The starting design is a 126-residue nanobody that lies against the β-strands of its target, an Alkalispirochaeta protein annotated as containing an inner membrane component domain of a type III secretion system.

Target sequence: MDPSWKVCPVCIAPVVGWLVWQKNGIPRQVFTLHEGRSVIGCGADCEVRLRGEGVARQHAQIVFSGSTARITKLSESAALTVNFEETASAPLIDGDLLKIGEEDFKFKCL

Starting design: QVQLQESGGGLVQAGGSLRLSCAASGSISSFNLAGWYRQAPGKEREFVAGIFQGGLLLYADSVKGRFTISRDNAKNTVYLQMNSLKPEDTAVYYCAVASSPNGDIPLLGNPPAAYWGQGTQVTVSS

Computed backbone of the complex, before any changes:
């Protein structure tokens, strides 16, 4: 539990990546990703809170460990595609294309 | 509170170049977004280019490959180098910085908690 950390400059975990929400290739919103675990979903407690069709309450997580990142579904019924391939879990590299539910994202990292 | 002042606009022929500067009265490095928007007459303000906390650079598709955003943190200044200008680039260009509690920044419309400059006119003649 660290919601208070998100507003404390000294307590905020380093930014290590971004999800760029896109529609028809046009960037519409940027979500920041920090070292450690980021939960993606429509639930109020998600670090990346999405509103979109087919998004589960806790849909997926991205875990940064050092210079590596991995996305993993948190629900068997949650739809996740990485670079046009449906998957339960995959490593992520800069520029990877994600479909989370019905929404398209580009993963960017340092 | 931070104040932003743009400079470098003007009249230029199509194919030409301009460099915009945005001087801030204080530190801009703590903001989640420092960037540029533009507004043509009769249109809504639109995102042009931005530097996001951590180093991500994003550009609107209409300017990719032609515009380059940069910043100098020591001078609290953001720059927009605009090359290969087209008449469609004619607009008032606004410098903006923005933050949100979780660092997520909507790019459409006005970003949350934004500070804006006064704007600088760029006019590209055919």
């Amino acid at each position: 539990m660290d919601p208070s950390w998100k507003v404390c400059p000294v307590c905020i975990a380093p930014v290590v990546g971004w999800l760029v929400w896109q529609k028809n290739g046009i960037p519409r919103q940027v979500f920041t990703l920090h070292e450690g675990r980021s939960v993606i979903g429509c639930g109020a407690d998600c670090e990346v809170r999405l509103r979109g069709e087919g998004v589960a309450r806790q849909h997926a997580q991205i875990v940064f460990s050092g210079s590596t990142a991995r996305i993993t579904k948190l629900s068997e019924s949650a739809a996740l595609t990485v670079n046009f391939e449906e998957t339960a879990s995959a490593p992520l590299i800069d520029g990877d294309l994600l479909k989370i539910g019905e929404e398209d994202f580009k993963f960017k990292c340092l | 509170q931070v104040q932003l002042q743009e400079s470098g606009g003007g009249l230029v022929q199509a194919g030409g170049s301009l460099r915009l500067s945005c001087a801030a009265s204080g530190s801009i490095s703590s903001f989640n977004l420092a960037g540029w928007y533009r507004q043509a007459p009769g249109k809504e303000r639109e995102f042009v280019a931005g530097i996001f906390q951590g180093g991500l650079l994003l550009y609107a598709d209409s300017v990719k490959g032609r515009f380059t955003i940069s910043r100098d943190n020591a001078k609290n200044t953001v720059y927009l180098q605009m090359n290969s200008l087209k008449p469609e680039d004619t607009a008032v260009y606004y410098c903006a910085v923005a933050s949100s509690p979780n660092g997520d920044i909507p790019l459409l419309g006005n970003p949350p908690a934004a500070y804006w400059g006064q704007g600088t006119q760029v006019t590209v003649s055919s």

Numbering runs sequentially along each chain, without an antibody scheme, and residues are the binder's unless assigned to the target. All structures and effects described here are computed: plausible, but never checked by measurement.

CDR3 runs alongside the target strand from Arg28 to Thr32, making backbone hydrogen bonds. CDR2 rests on a largely hydrophobic patch formed by target Trp18, Val20, Pro27 and Val30.

The first candidate carries Leu58Phe, Gly103Glu and Pro106Arg. Leu58 packs on target Val20 and Pro27, while the other two only graze the strand. This binder should bind far less avidly than the starting design, which we keep. The pose shifts, and although Glu103 hydrogen-bonds to target Thr32 and His34, residues 102 and 104 lose their bonds to that threonine. Arg106 lands near target Arg51, so charge repulsion may contribute.

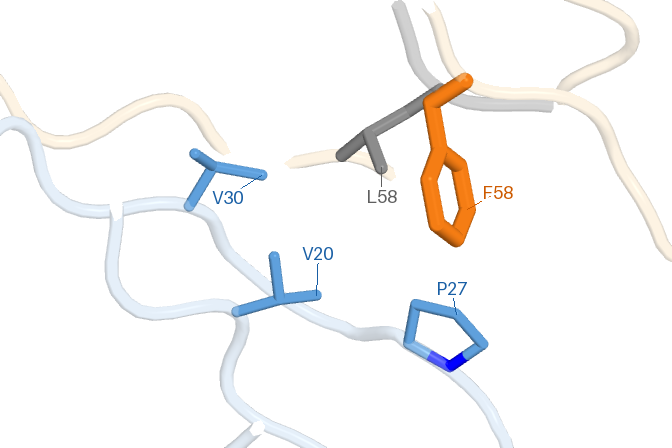
Leu58Phe beside target Val20, Pro27 and Val30, with the old side chain gray, the new one orange and the target's residues blue. The close-ups each come from a single predicted structure, whose polar contacts are dashed; the text goes by what most predictions agree on, which may be fewer bonds.

Next come Phe52Asp, Leu56Val, Asp104Leu and Leu108Val. On the target, Phe52 touches Val30, Leu56 touches Trp18 and Lys108, Asp104 meets Phe31 and Thr32, and Leu108 touches Arg28. In summary, the prediction is a large setback. No reliable pose emerges. Placing a charge against valine while shortening two leucines plausibly undermines the hydrophobic packing.

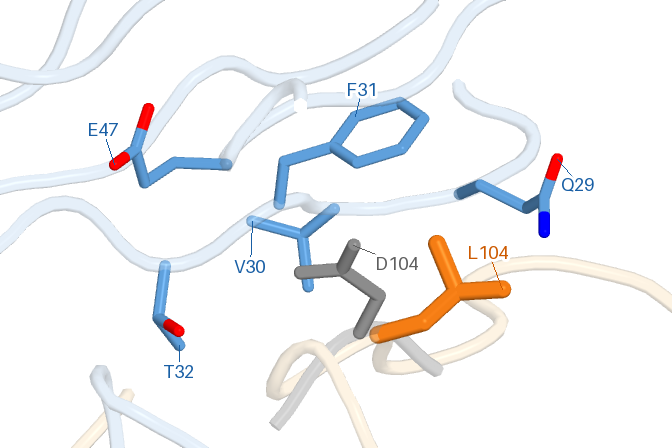
Asp104Leu near target Gln29, Phe31 and Thr32.

Now take Gln53Met, Asp104Ser and Leu108Phe. Gln53 makes a backbone hydrogen bond with target Trp18, Asp104 bonds to target Thr32, and Leu108 rests on target Arg28. The mutant is classed as predicted affinity-enhancing, and it becomes the best design so far. Met53 keeps the backbone bond, Ser104 hydrogen-bonds to target Gln29, and Phe108 covers target Ile26 as well as Arg28. Gly103 takes over from Asn102 in bonding to target Thr32. The broader ring and small hydroxyl may both help, though their effects cannot be separated.

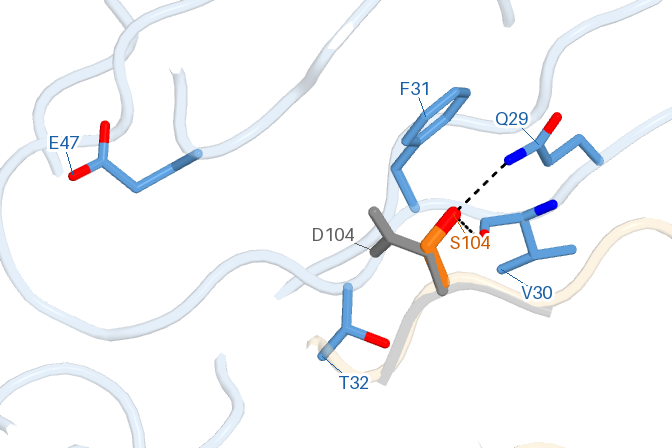
Asp104Ser near target Gln29, Phe31 and Thr32.

On this new background we try Leu56Phe, Tyr59Asn, Ser104Leu and Phe108Leu. Leu56 lies on target Trp18 and Lys108, Tyr59 has no steady partner, and Ser104 and Phe108 make the contacts just described. The binder is expected to bind much less avidly than the best design so far. Phe56 reaches more of the patch, but the bond to target Gln29 and the packing on target Ile26 vanish, which may outweigh that gain.

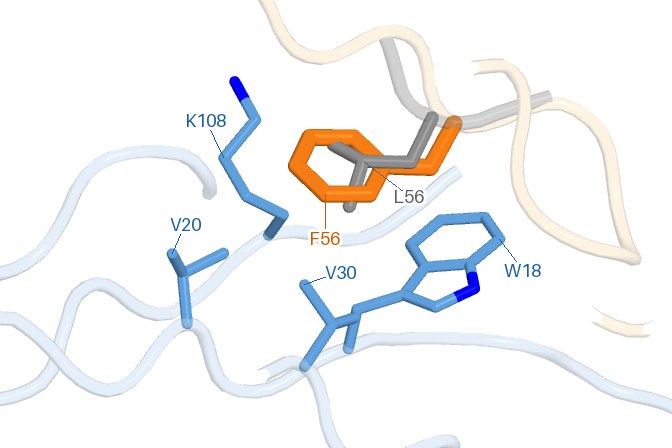
Leu56Phe among target Trp18, Val20, Val30 and Lys108.

Consider Phe52Tyr, Gly55Arg, Gly103Asn and Pro106Asp. Phe52 rests on target Val30 and Gly103 bonds to target Thr32, while Gly55 and Pro106 only brush the surface. The computed verdict is an improvement, so all four are carried forward. Tyr52, Met53 and Arg55 now pack on target Trp18, although Met53 gives up its backbone bond. Arg55 also reaches target Leu110, Asn103 pairs backbone to backbone with target Thr32, and Asp106 remains peripheral. Fuller burial of the tryptophan is a likely reason for the gain.

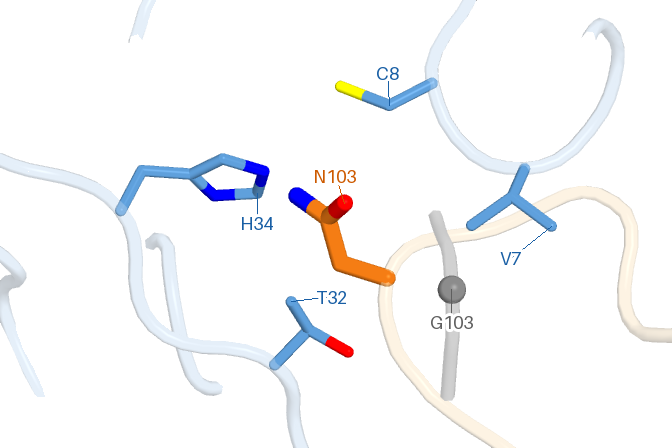
Gly103Asn near target Val7, Cys8, Thr32 and His34.

The next candidate has Ile105Leu, Asn110Glu and Pro111Phe. Only Ile105 has steady contacts, packing on target Val30 and pairing with its backbone. We classify it as strongly affinity-reducing in the model. CDR3 slips by two residues along the strand: Leu105 pairs with target Arg28, and Asn103 with target Val30. A new salt bridge from Asp106 to target Arg28 does not rescue it. Isoleucine's β-branched shape may help hold the original register.

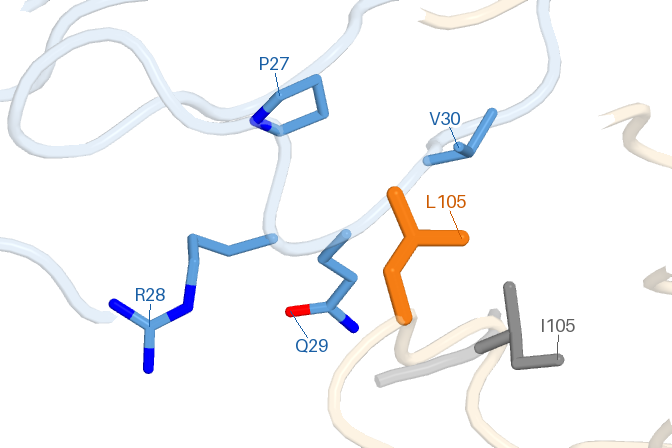
Ile105Leu by target Pro27 to Val30, with the old binder laid onto the new pose.

We turn to Ser30Gly, Leu58Lys and Ile105Val. Ser30 has no regular partner, while Leu58 and Ile105 both pack on target Val30, and Leu58 also on target Val20. This binder should bind far less avidly than the best design so far. The model cannot place it confidently, perhaps because lysine brings a charge between the target's valines.

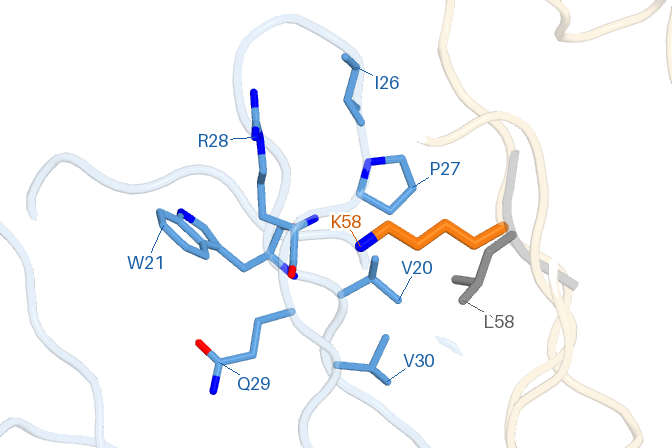
Leu58Lys overlaid on the earlier pose, near target Val20, Pro27 and Val30.

Another candidate combines Met53Leu, Leu56Phe, Asn102Lys and Ile105Ser. Met53 and Leu56 touch target Trp18, Ile105 sits on target Val30, and Asn102 is now free. The predicted result is a major setback. The pose is uncertain, but the mutations disturb both hydrophobic contacts at once, which could be the cause.

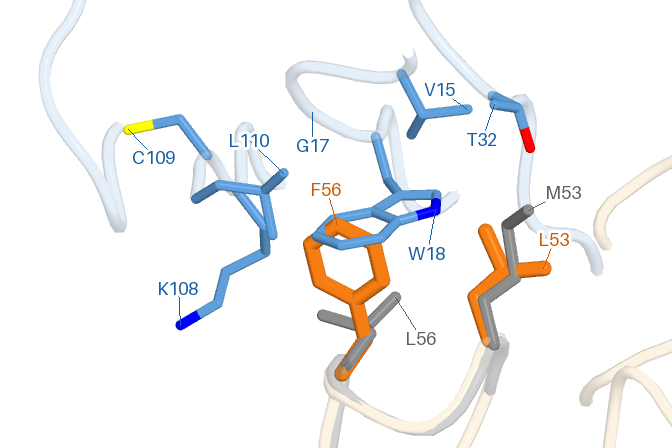
Leu56Phe and Met53Leu overlaid on the earlier pose, near target Val15, Trp18 and Lys108.

Met53Gln, Arg55Gly and Asn103Gly restore three starting residues. Met53 and Arg55 cover target Trp18, and Asn103 pairs with target Thr32. The mutant falls in the affinity-reducing class, by a wide computed margin. The pose moves: Gln53 regains its backbone bond to target Trp18, but the glycines hardly engage and the pairing with target Thr32 is lost. The three replaced residues appear to matter as a group.

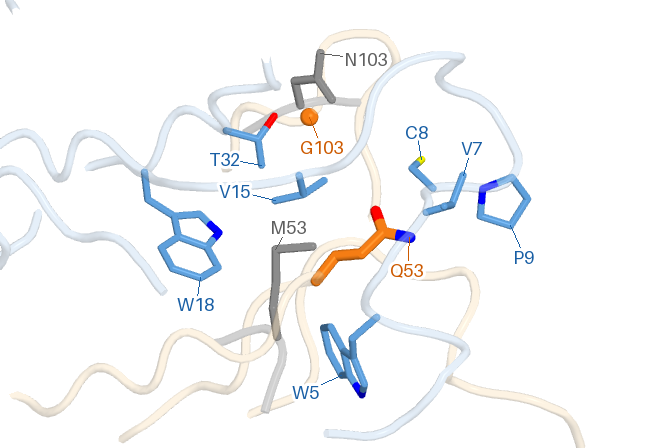
Met53Gln and Asn103Gly near target Trp5, Trp18 and Thr32.

Now consider Tyr52Lys, Arg55Ser, Ser99Met and Leu107Asn. Tyr52 and Arg55 lie on target Trp18, and Ser99 has no steady contact. Leu107 packs on target Pro27, Arg28 and Val30 and pairs with the arginine's backbone. Binding is expected to be much less avid than for the best design so far. No dependable pose is found, plausibly because polar groups replace nonpolar packing in both loops.

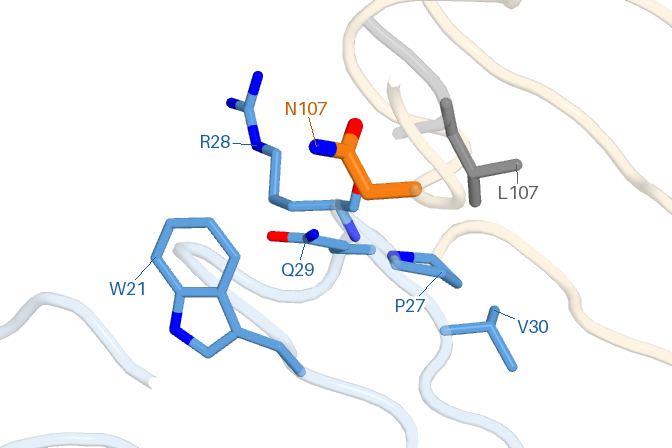
Leu107Asn overlaid on the earlier pose, near target Pro27, Arg28 and Val30.

Next we make Tyr52Gln, Ile105His and Phe108Tyr. On the target, Tyr52 spans Trp18 and Val30, Ile105 meets Val30, and Phe108 covers Ile26 and Arg28. The prediction amounts to a setback. Tyr108 keeps its contacts, Gln52 hydrogen-bonds to target Trp18, and His105 retains the backbone pairing. Neither of the latter two packs on target Val30, however, which probably explains the loss.

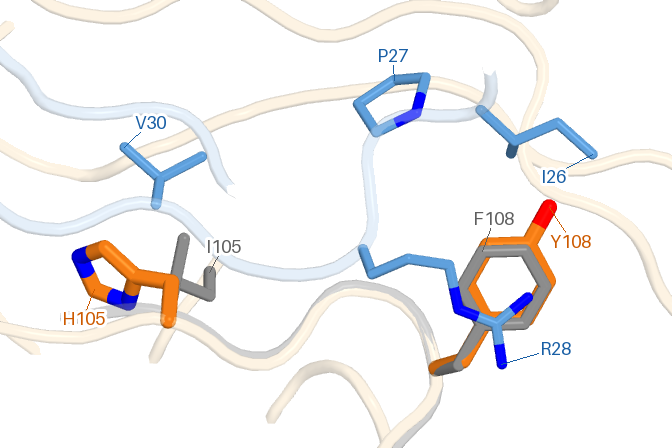
Ile105His and Phe108Tyr near target Ile26, Arg28 and Val30.

Take Leu56Glu, Pro101Thr and Leu107Ala. Leu56 packs on target Trp18 and Lys108, Leu107 grips the strand, and Pro101 has no steady partner. The predicted classification is strongly affinity-reducing. The binder has no trustworthy pose. Glutamate might seem to suit the target's lysine, but trading away both leucines probably sacrifices too much nonpolar surface.

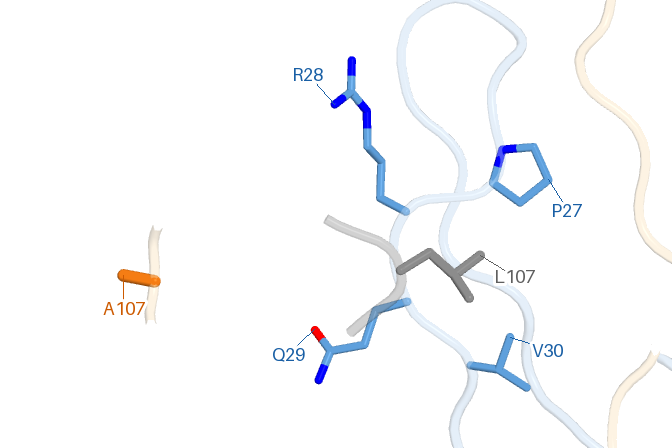
Leu107Ala overlaid on the earlier pose, near target Pro27, Arg28 and Val30.

In the candidate with Phe31Leu, Leu56Met, Tyr59Ile and Ser99Gly, only Leu56 starts with firm contacts, to target Trp18 and Lys108, while Tyr59 skims target Pro27. This binder should bind far less avidly than the best design so far. Its placement is uncertain, and the contacts do not explain why.

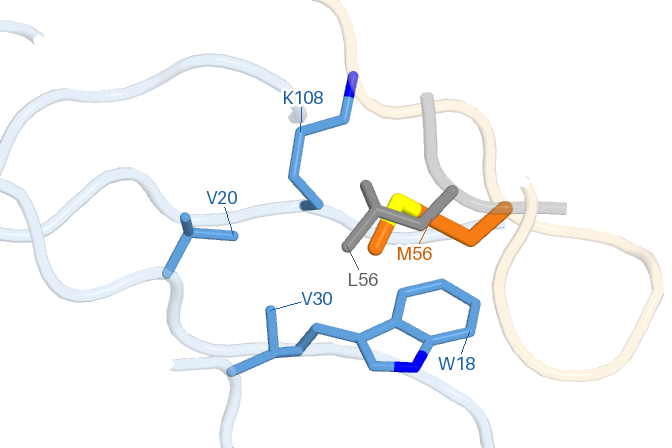
Leu56Met among target Trp18, Val20, Val30 and Lys108.

Leu56Met appears again with Tyr59His and Asn103Val. Leu56 and Tyr59 sit as before, and Asn103 pairs with target Thr32. In summary, we expect a large setback. Again no pose is convincing. The shared changes at 56 and 59 are suspects, but neither is tested alone.

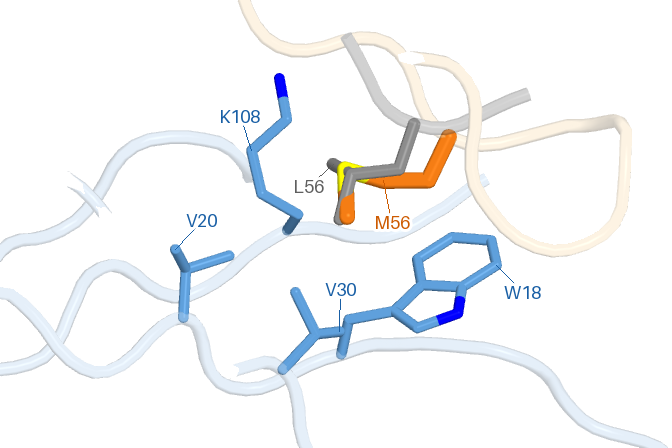
Leu56Met with target Trp18, Val20, Val30 and Lys108.

Within CDR3 we try Asn102Asp, Ile105Gly and Asp106Pro. Asn102 is free, Ile105 holds target Val30, and Asp106 grazes target Arg28 and Gln29. The mutant is classed as sharply affinity-reducing in prediction. Gly105 loses both packing and pairing with target Val30, and Ser104 loses its bond to target Gln29. Flexible glycine followed by proline probably makes a poor strand.

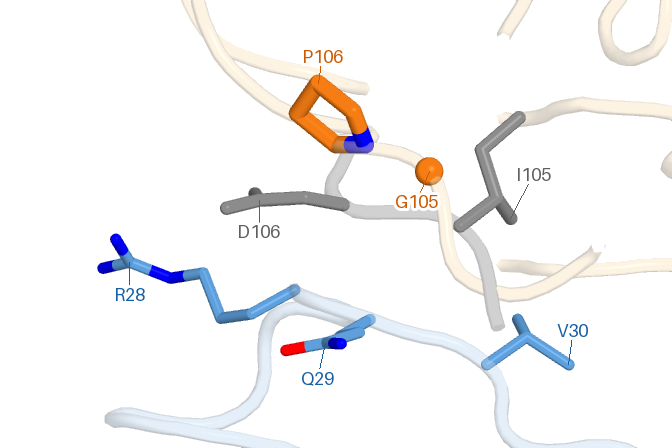
Ile105Gly and Asp106Pro beside target Arg28, Gln29 and Val30.

Then come Leu56Lys, Ser100Tyr, Pro101Gln and Ser104Met. Leu56 lies on target Trp18 and Lys108, Ser104 meets target Gln29 and Phe31, and the other two lack steady partners. This binder is predicted to bind much less avidly than the best design so far. No pose is reliable. Lys56 could repel target Lys108, and methionine cannot supply serine's hydroxyl.

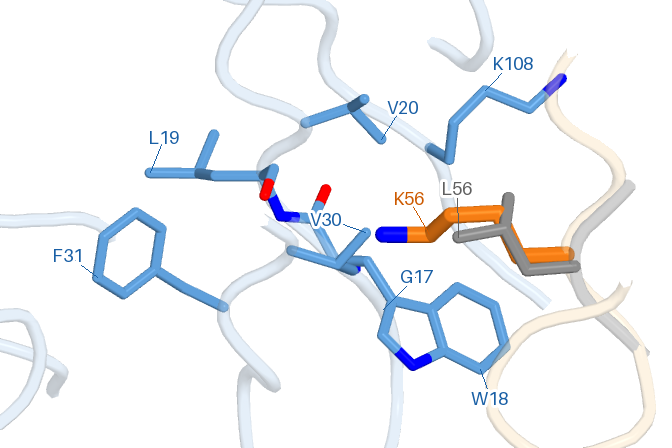
Leu56Lys overlaid on the earlier pose, near target Trp18, Val20 and Lys108.

The best design overall is the fifth candidate, carrying Phe52Tyr, Gln53Met, Gly55Arg, Gly103Asn, Asp104Ser, Pro106Asp and Leu108Phe. Its interface is confidently modelled, and it is predicted to bind far better than the start.

Final design: QVQLQESGGGLVQAGGSLRLSCAASGSISSFNLAGWYRQAPGKEREFVAGIYMGRLLLYADSVKGRFTISRDNAKNTVYLQMNSLKPEDTAVYYCAVASSPNNSIDLFGNPPAAYWGQGTQVTVSS

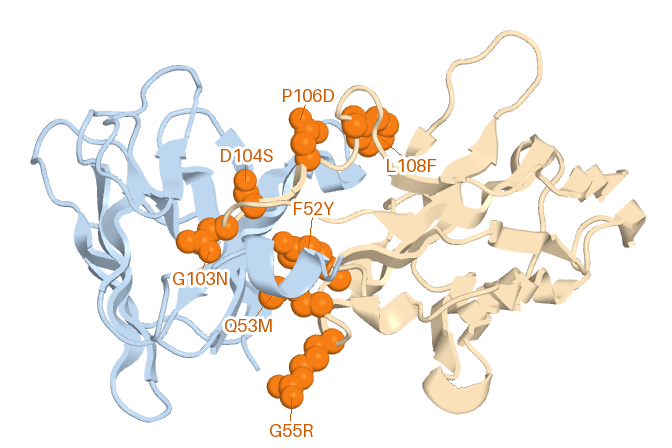
The final complex, with the target pale blue, the binder pale orange and side chains that differ from the start as orange spheres.

The predictions favor a binder whose backbone at 103, 105 and 107 pairs with target Thr32, Val30 and Arg28, respectively. Along that strand they favor asparagine at 103, a small hydrogen-bonding side chain at 104, isoleucine at 105, leucine at 107 and an aromatic ring at 108. Over target Trp18, Val20 and Val30, they favor an aromatic at 52, long side chains at 53 and 55, and leucines at 56 and 58. They disfavor charged or shortened replacements for the hydrophobic residues, a positive charge at 106, and glycine with proline in the middle of the paired strand. Because mutations always came in groups, each single-position preference remains an inference.